Interviewer: What is the target?

Designer: An HPt domain-containing protein from Bacteroidota, or possibly one domain of it. The site is mostly helical, with hydrophobic side chains bordered by charged ones.

Interviewer: The target's sequence is: MEQPNLNYIKELSGGDAGFEKKLIGVVQTELPQEIAEYEGNMNDSAFAKAAENVHKIKHKLGIVGLEKGYELAIAYEDELKEGKSTLKEEFDSILTAVIHFIKDL

The starting design, a 75-residue minibinder, is: MKIKKKKIDKKIKKFIKIYEQFSERDARKLESAFEILAEKEDSISDEEIIKIFRGEAKYSKLSDEKIKEAEKALL

The predicted pose of the binder on its target:
Amino acid sequence: MEQPNLNYIKELSGGDAGFEKKLIGVVQTELPQEIAEYEGNMNDSAFAKAAENVHKIKHKLGIVGLEKGYELAIAYEDELKEGKSTLKEEFDSILTAVIHFIKDL
Amino acid sequence: MKIKKKKIDKKIKKFIKIYEQFSERDARKLESAFEILAEKEDSISDEEIIKIFRGEAKYSKLSDEKIKEAEKALL
């Protein structure tokens, strides 16, 4: 089972603690708001706007090492643009895992 | 006035040029790193671009020759 982690962020930073904090800070600041917007748009059945939220969220999934989560988010974004939401439960469970991860940082 | 979209477009053009040095999966990871910085910064410096590129190249275990080739494409 794939787990969120900082390995990729640390490699991108190359030992630069300031740059590492910058990348982590963007995820910690932006991801909770993006998830809240996504949930609101899904509650309103605004699937096109939810796809825009998923587009930004997938980049946070990727940078915290969730490669399968990133690929799922690509498929989910595409299906939302078509008015389908078959991947919603799987995507939402990934969001729960990553939110717990960034809160423990 | 600083506009993030103008800076992202310039960086995206540079990013597309280095894309040919990576697999599609690795290029998507680079894109993710740049998009995340663009959310916080009004502009992304060439030094930050090179830092992300070098980090991704090391993570993907690219050879030093490929890293040098891709860095030339950023200039």

How do they meet?

Designer: The binder's second and third helices face a patch that includes the target's F19, L23, V26 and I63. All structures and outcomes here are computed, with no experiment behind them.

Interviewer: Each round changes the running best binder, initially that starting design. Is predicted binding lost with K40R+E41Q+I52F?

Designer: Yes, it declines. K40 lay against the target's V26, E41 formed a salt bridge with its K22, and I52 touched its F19. Glutamine gives up the charge and phenylalanine adds bulk, so either may contribute, but the variant has no reliable pose to check.

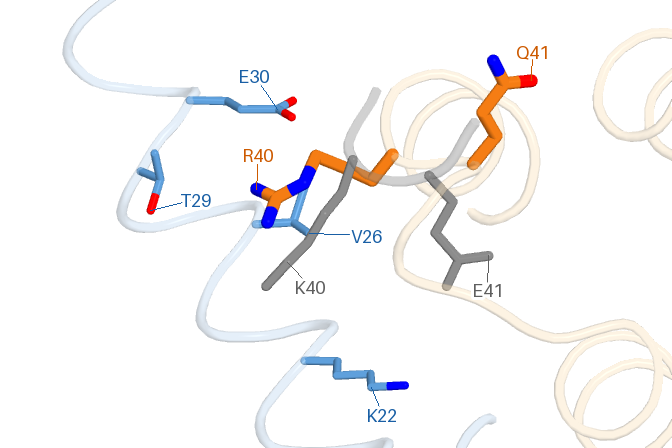
K40R and E41Q near the target's K22, V26 and E30, with old side chains gray, new ones orange and target residues blue. The close-ups each come from a single predicted structure, whose polar contacts are dashed; a bond that most other predictions lack is treated as absent in the text.

Interviewer: In which direction does E31M+E35R push predicted binding?

Designer: Sharply downward. Both glutamates, on the second helix, rested against the target's H59, and the new placement is uncertain. Removing two negative charges and adding a positive one may suit that histidine's surroundings poorly.

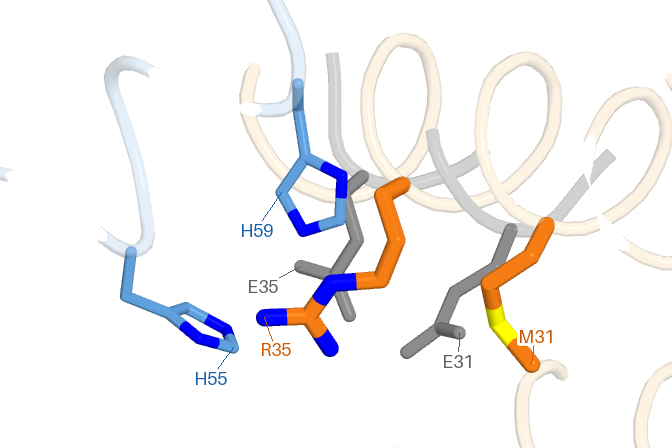
E31M and E35R, overlaid on the earlier pose, near the target's H55 and H59.

Interviewer: Does L37I+E56K+Y59W improve modelled binding?

Designer: No, it makes it worse, with no dependable pose. L37 nestled among the target's F19, K22 and L23, E56 hydrogen-bonded to its Y8, and Y59 touched its Y8 and E11. Lysine cannot accept a hydrogen bond, but the two changes of shape could matter too.

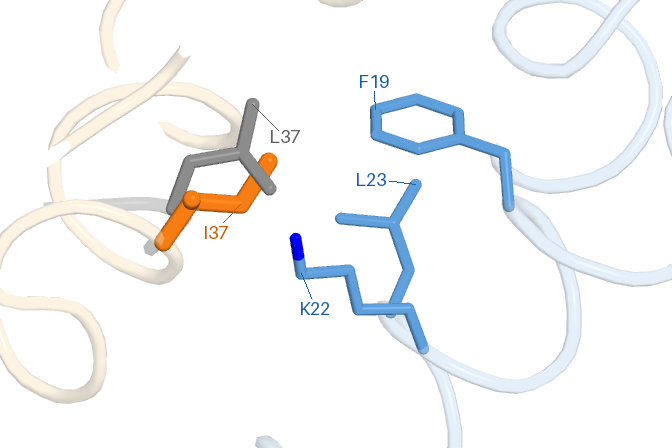
L37I beside the target's F19, K22 and L23.

Interviewer: Does E41W+E48I+E56N do anything to predicted binding?

Designer: Yes, it weakens it. E41 and E48 both paired with the target's K22, which their uncharged replacements cannot do, and asparagine may be too short to reach its Y8. That is inference, since the new contacts are unclear.

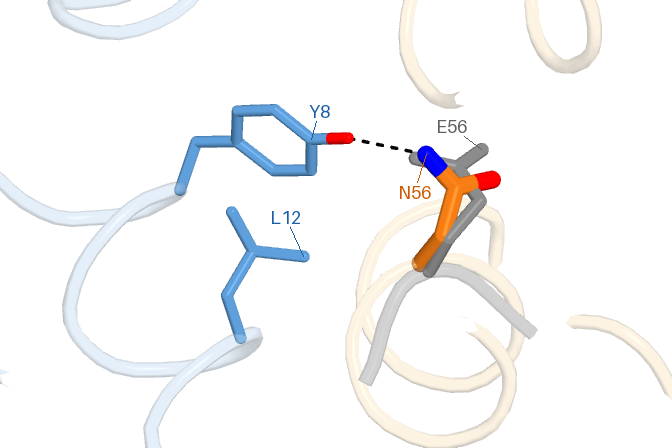
E56N near the target's Y8 and L12.

Interviewer: Should K29L+I52A be considered a predicted gain-of-binding variant?

Designer: No, it loses binding in the prediction and has no settled position. K29 lay along the target's Y8 and paired with its E67. Leucine forfeits that charge, while alanine at 52 probably covers less of the target's F19.

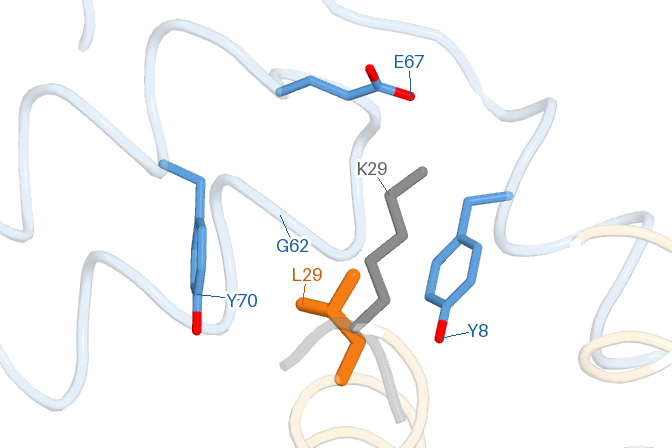
K29L near the target's Y8, E67 and Y70.

Interviewer: Relative to the running best, is A33H+E39Q modelled as tighter or looser?

Designer: Much looser, with no trustworthy pose. A33 grazed the target's L12 and I63, where histidine may not fit. E39 sat near the target's like-charged E30 and E34 but paired with its K60, so glutamine would remove attraction along with repulsion.

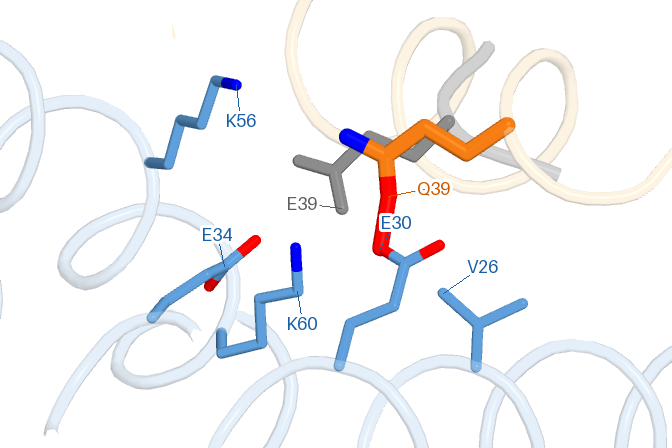
E39Q near the target's E30, E34 and K60.

Interviewer: Is predicted binding lost with L37R+E39D+K58Q?

Designer: Yes, it falls, and the placement becomes doubtful. Arginine brings positive charge to where L37 met the target's F19, L23 and positive K22, a likely mismatch. Aspartate also shortens the reach to its K60, and glutamine removes a positive charge beside its E11.

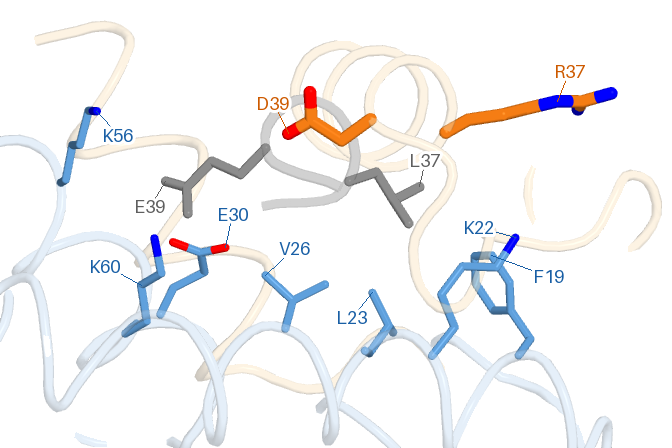
L37R and E39D, overlaid on the earlier pose, near the target's F19, K22, L23 and K60.

Interviewer: Which way does I36E+E41W+E56M move predicted binding?

Designer: Downward. I36 sat among the target's V26, H59, K60 and I63, and burying a charge there is probably costly. The other changes remove the groups that bonded to its K22 and Y8. No clear pose emerges to separate these effects.

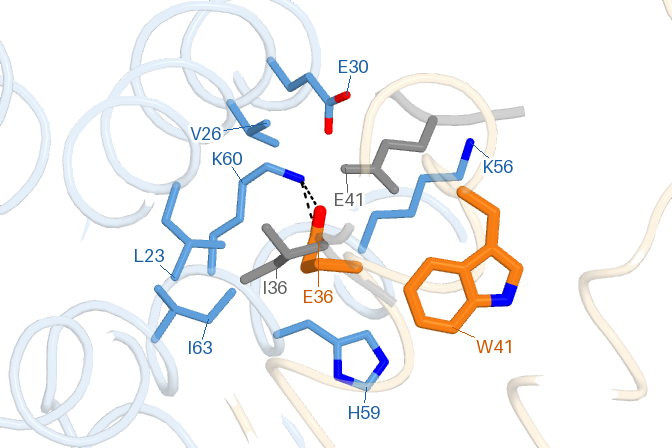
I36E and E41W near the target's V26, H59, K60 and I63.

Interviewer: Does E39A+E48Q improve computed binding?

Designer: No, it worsens it, leaving the fit uncertain. These glutamates paired with the target's K60 and K22, respectively. Losing both salt bridges may outweigh any relief from repulsion near its E30 and E34.

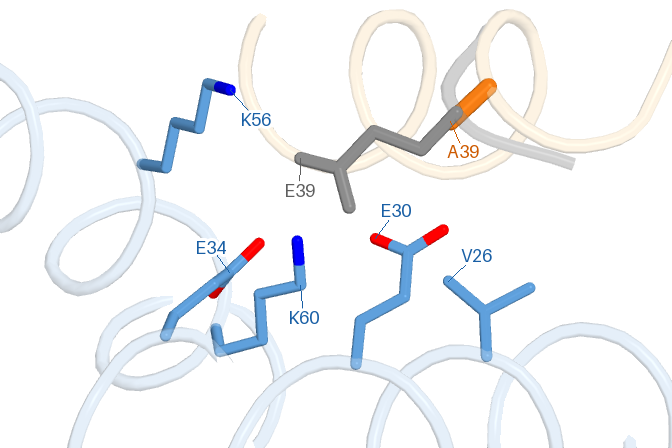
E39A near the target's E30, E34 and K60.

Interviewer: Does L30V+K51H affect predicted binding at all?

Designer: Yes, it strengthens it, and this becomes the running best. L30 only brushed the target's Y8, whereas V30 makes a backbone hydrogen bond to it. Position 51, on the third helix, trades a salt bridge with the target's D16 for packing against it, still touching F19.

Elsewhere, the binder's R25 gains a salt bridge with the target's E11, and E56 reaches its L12. E41 loses its salt bridge to K22, and Y59 its packing against Y8. This suggests the binder settles a little differently, though neither change can be credited alone.

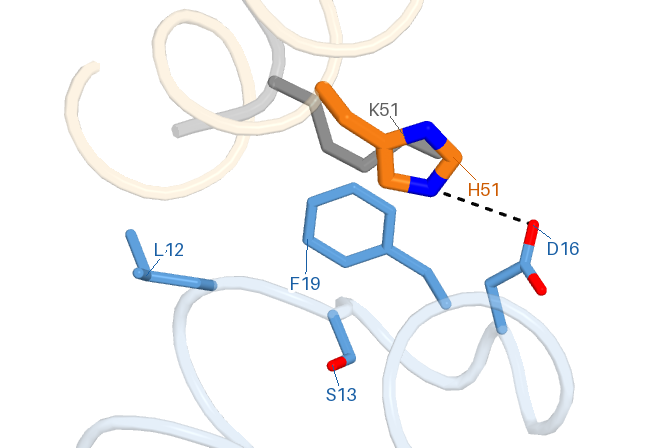
K51H near the target's L12, S13, D16 and F19.

Interviewer: With those carried forward, is R28K+A33L a predicted gain-of-binding variant?

Designer: No, the predicted loss is large, and no firm pose remains. R28 rested on the target's Y70 and paired with its E71. Lysine keeps the charge but lacks arginine's flat end, and leucine at 33 may crowd the target's L12 and I63.

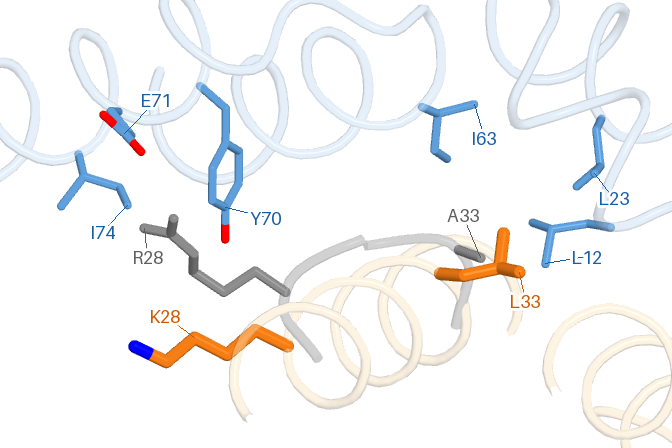
R28K and A33L near the target's L12, I63, Y70 and E71.

Interviewer: Is R28H+K29W+K40Y predicted to be tighter or looser than the running best?

Designer: Far looser. R28 and K29 paired with the target's E71 and E67, while K40 by now only skimmed its E30. Swapping three positive side chains for rings plausibly sacrifices attraction to these acids, though the new arrangement is unresolved.

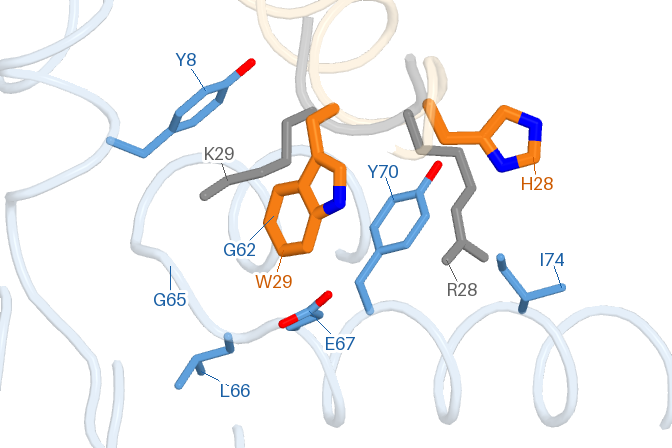
R28H and K29W near the target's Y8, E67 and Y70.

Interviewer: Is modelled binding lost with R28A+S32A+E48S?

Designer: Yes, it drops steeply, without a credible pose. The changes strip away the groups behind R28's contacts with the target's Y70 and E71, S32's hydrogen bond to its H59, and E48's salt bridge to its K22. Any of these might matter.

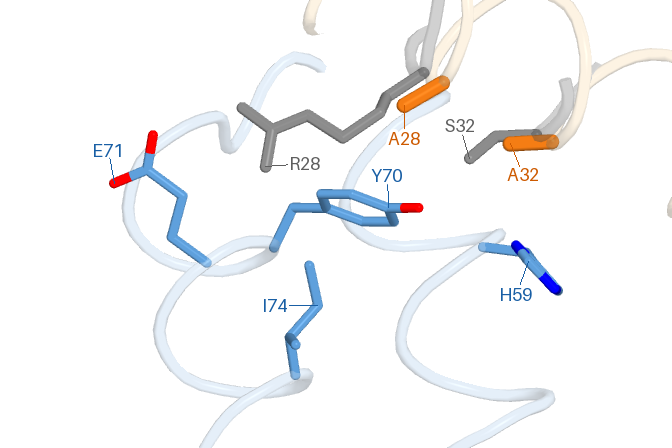
R28A and S32A near the target's H59, Y70 and E71.

Interviewer: In which direction does S32N+E35H+G55E push predicted binding?

Designer: Strongly upward, making it the running best. Position 32 loses its hydrogen bond to the target's H59, but asparagine lies against both H59 and Y70. H35 keeps the contact glutamate had with H59. G55 was scarcely in touch with the target's E11 and L12, whereas E55 presses against L12.

The binder's I36 also reaches the target's L23, and H51 hydrogen-bonds to its L12 backbone. Broader packing may explain the gain, and replacing glycine could steady the third helix, but no change is tested alone.

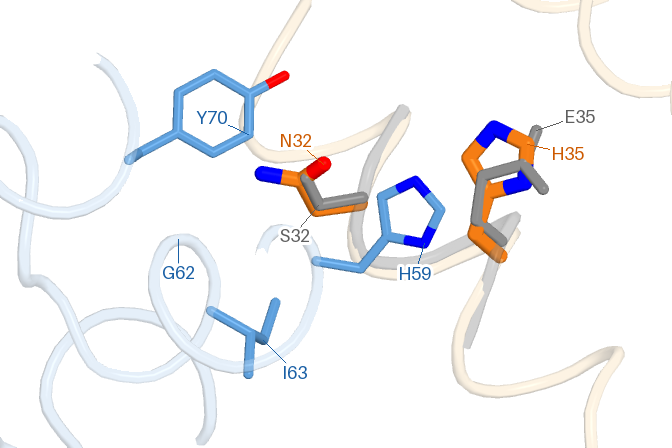
S32N and E35H near the target's H59, I63 and Y70.

Interviewer: On that design, does I36E+E56I improve predicted binding?

Designer: No, it makes it much worse, and the pose is unreliable. I36 now sat among the target's L23, V26, V27, H59, K60 and I63, a largely nonpolar setting that probably resists glutamate. Isoleucine at 56 also cannot keep the hydrogen bond to its Y8.

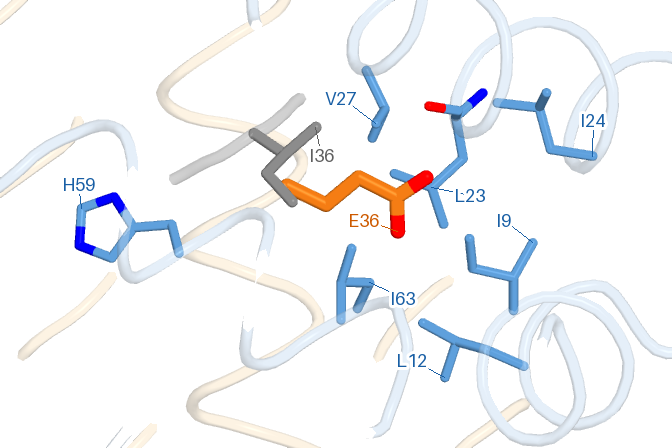
I36E, overlaid on the earlier pose, near the target's L23, V27, H59 and I63.

Interviewer: Does A33G+I52M+K61G do anything to modelled binding?

Designer: Yes, it weakens it greatly, with no definite placement. A33 lightly touched the target's L12, L23 and I63, and I52 lay against its L12 and F19. Glycine could loosen the second helix, and flexible methionine may fit less snugly. K61, in a loop, had no lasting contact, so contacts cannot explain its part.

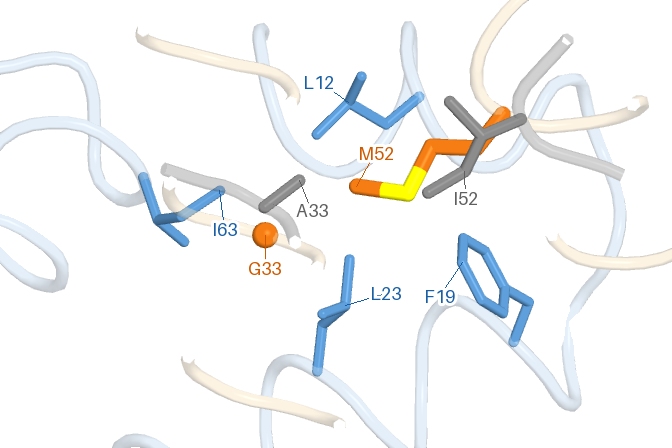
A33G and I52M near the target's L12, F19, L23 and I63.

Interviewer: Should V30F+I36N+E48K count as a predicted gain in binding?

Designer: No, it is a heavy predicted loss, with the fit in doubt. Phenylalanine adds bulk where V30's backbone bonded to the target's Y8, asparagine makes I36's hydrophobic contact polar, and lysine at 48 would likely repel the target's K22 instead of pairing with it.

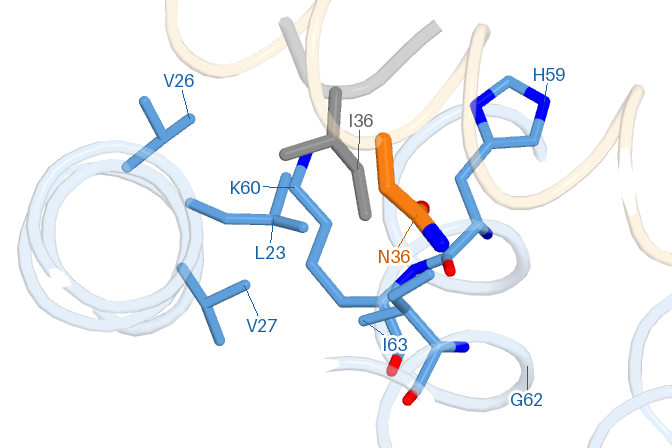
I36N, overlaid on the earlier pose, near the target's L23, V26, V27 and I63.

Interviewer: Against the running best, is R25I+E41I computed to be tighter or looser?

Designer: Much looser, and no convincing pose remains. Both positions lie in loops. R25 paired with the target's E11, while E41 only grazed its K22. That makes the loss of arginine the likelier cause, though it isn't isolated.

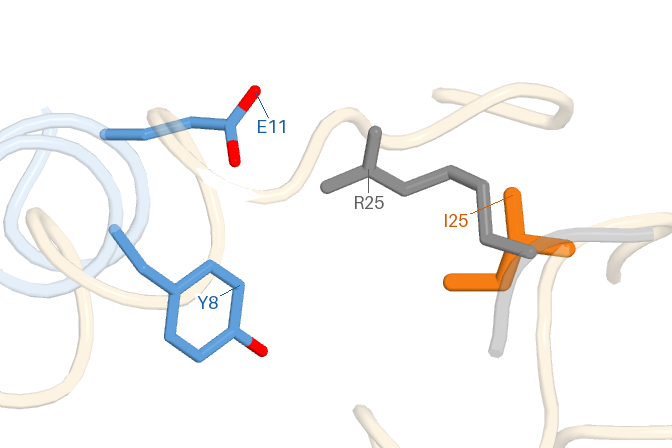
R25I, overlaid on the earlier pose, near the target's Y8 and E11.

Interviewer: Which design is best overall?

Designer: The one carrying L30V+K51H+S32N+E35H+G55E. It is predicted to bind far better than the start, with a confidently modelled interface.

Its sequence is: MKIKKKKIDKKIKKFIKIYEQFSERDARKVENAFHILAEKEDSISDEEIIHIFREEAKYSKLSDEKIKEAEKALL

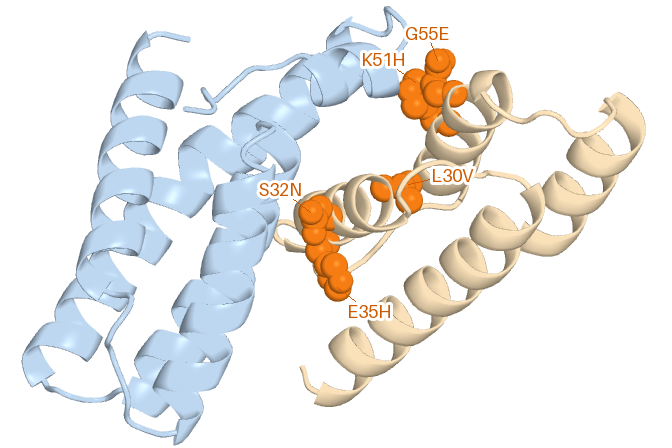
The final complex, with the target pale blue, the binder pale orange and side chains that differ from the start as orange spheres.

Interviewer: What does this target want from a binder?

Designer: The predictions favor a hydrophobic center, with the binder's I36, L37 and I52 covering the target's L12, F19, L23, V26, V27 and I63. Alanine seems to suit position 33, where larger and smaller residues alike appear only in losing variants.

Around that center, they favor complementary charges: the binder's R25, R28 and K29 opposite the target's E11, E71 and E67, and its E39 and E48 opposite the target's K60 and K22. The binder's V30 backbone and E56 hydrogen-bond to the target's Y8, and Y59 to its E11. N32 and H35 rest against the target's H59, while H51 and E55 meet the region around its L12. Not every polar bond appears essential, since both improvements gave some up.

The predictions argue against polar or charged residues at binder positions 36 and 37, replacing R28 or E56, and stripping several edge charges at once. Because every round combined changes, each of these preferences remains an inference.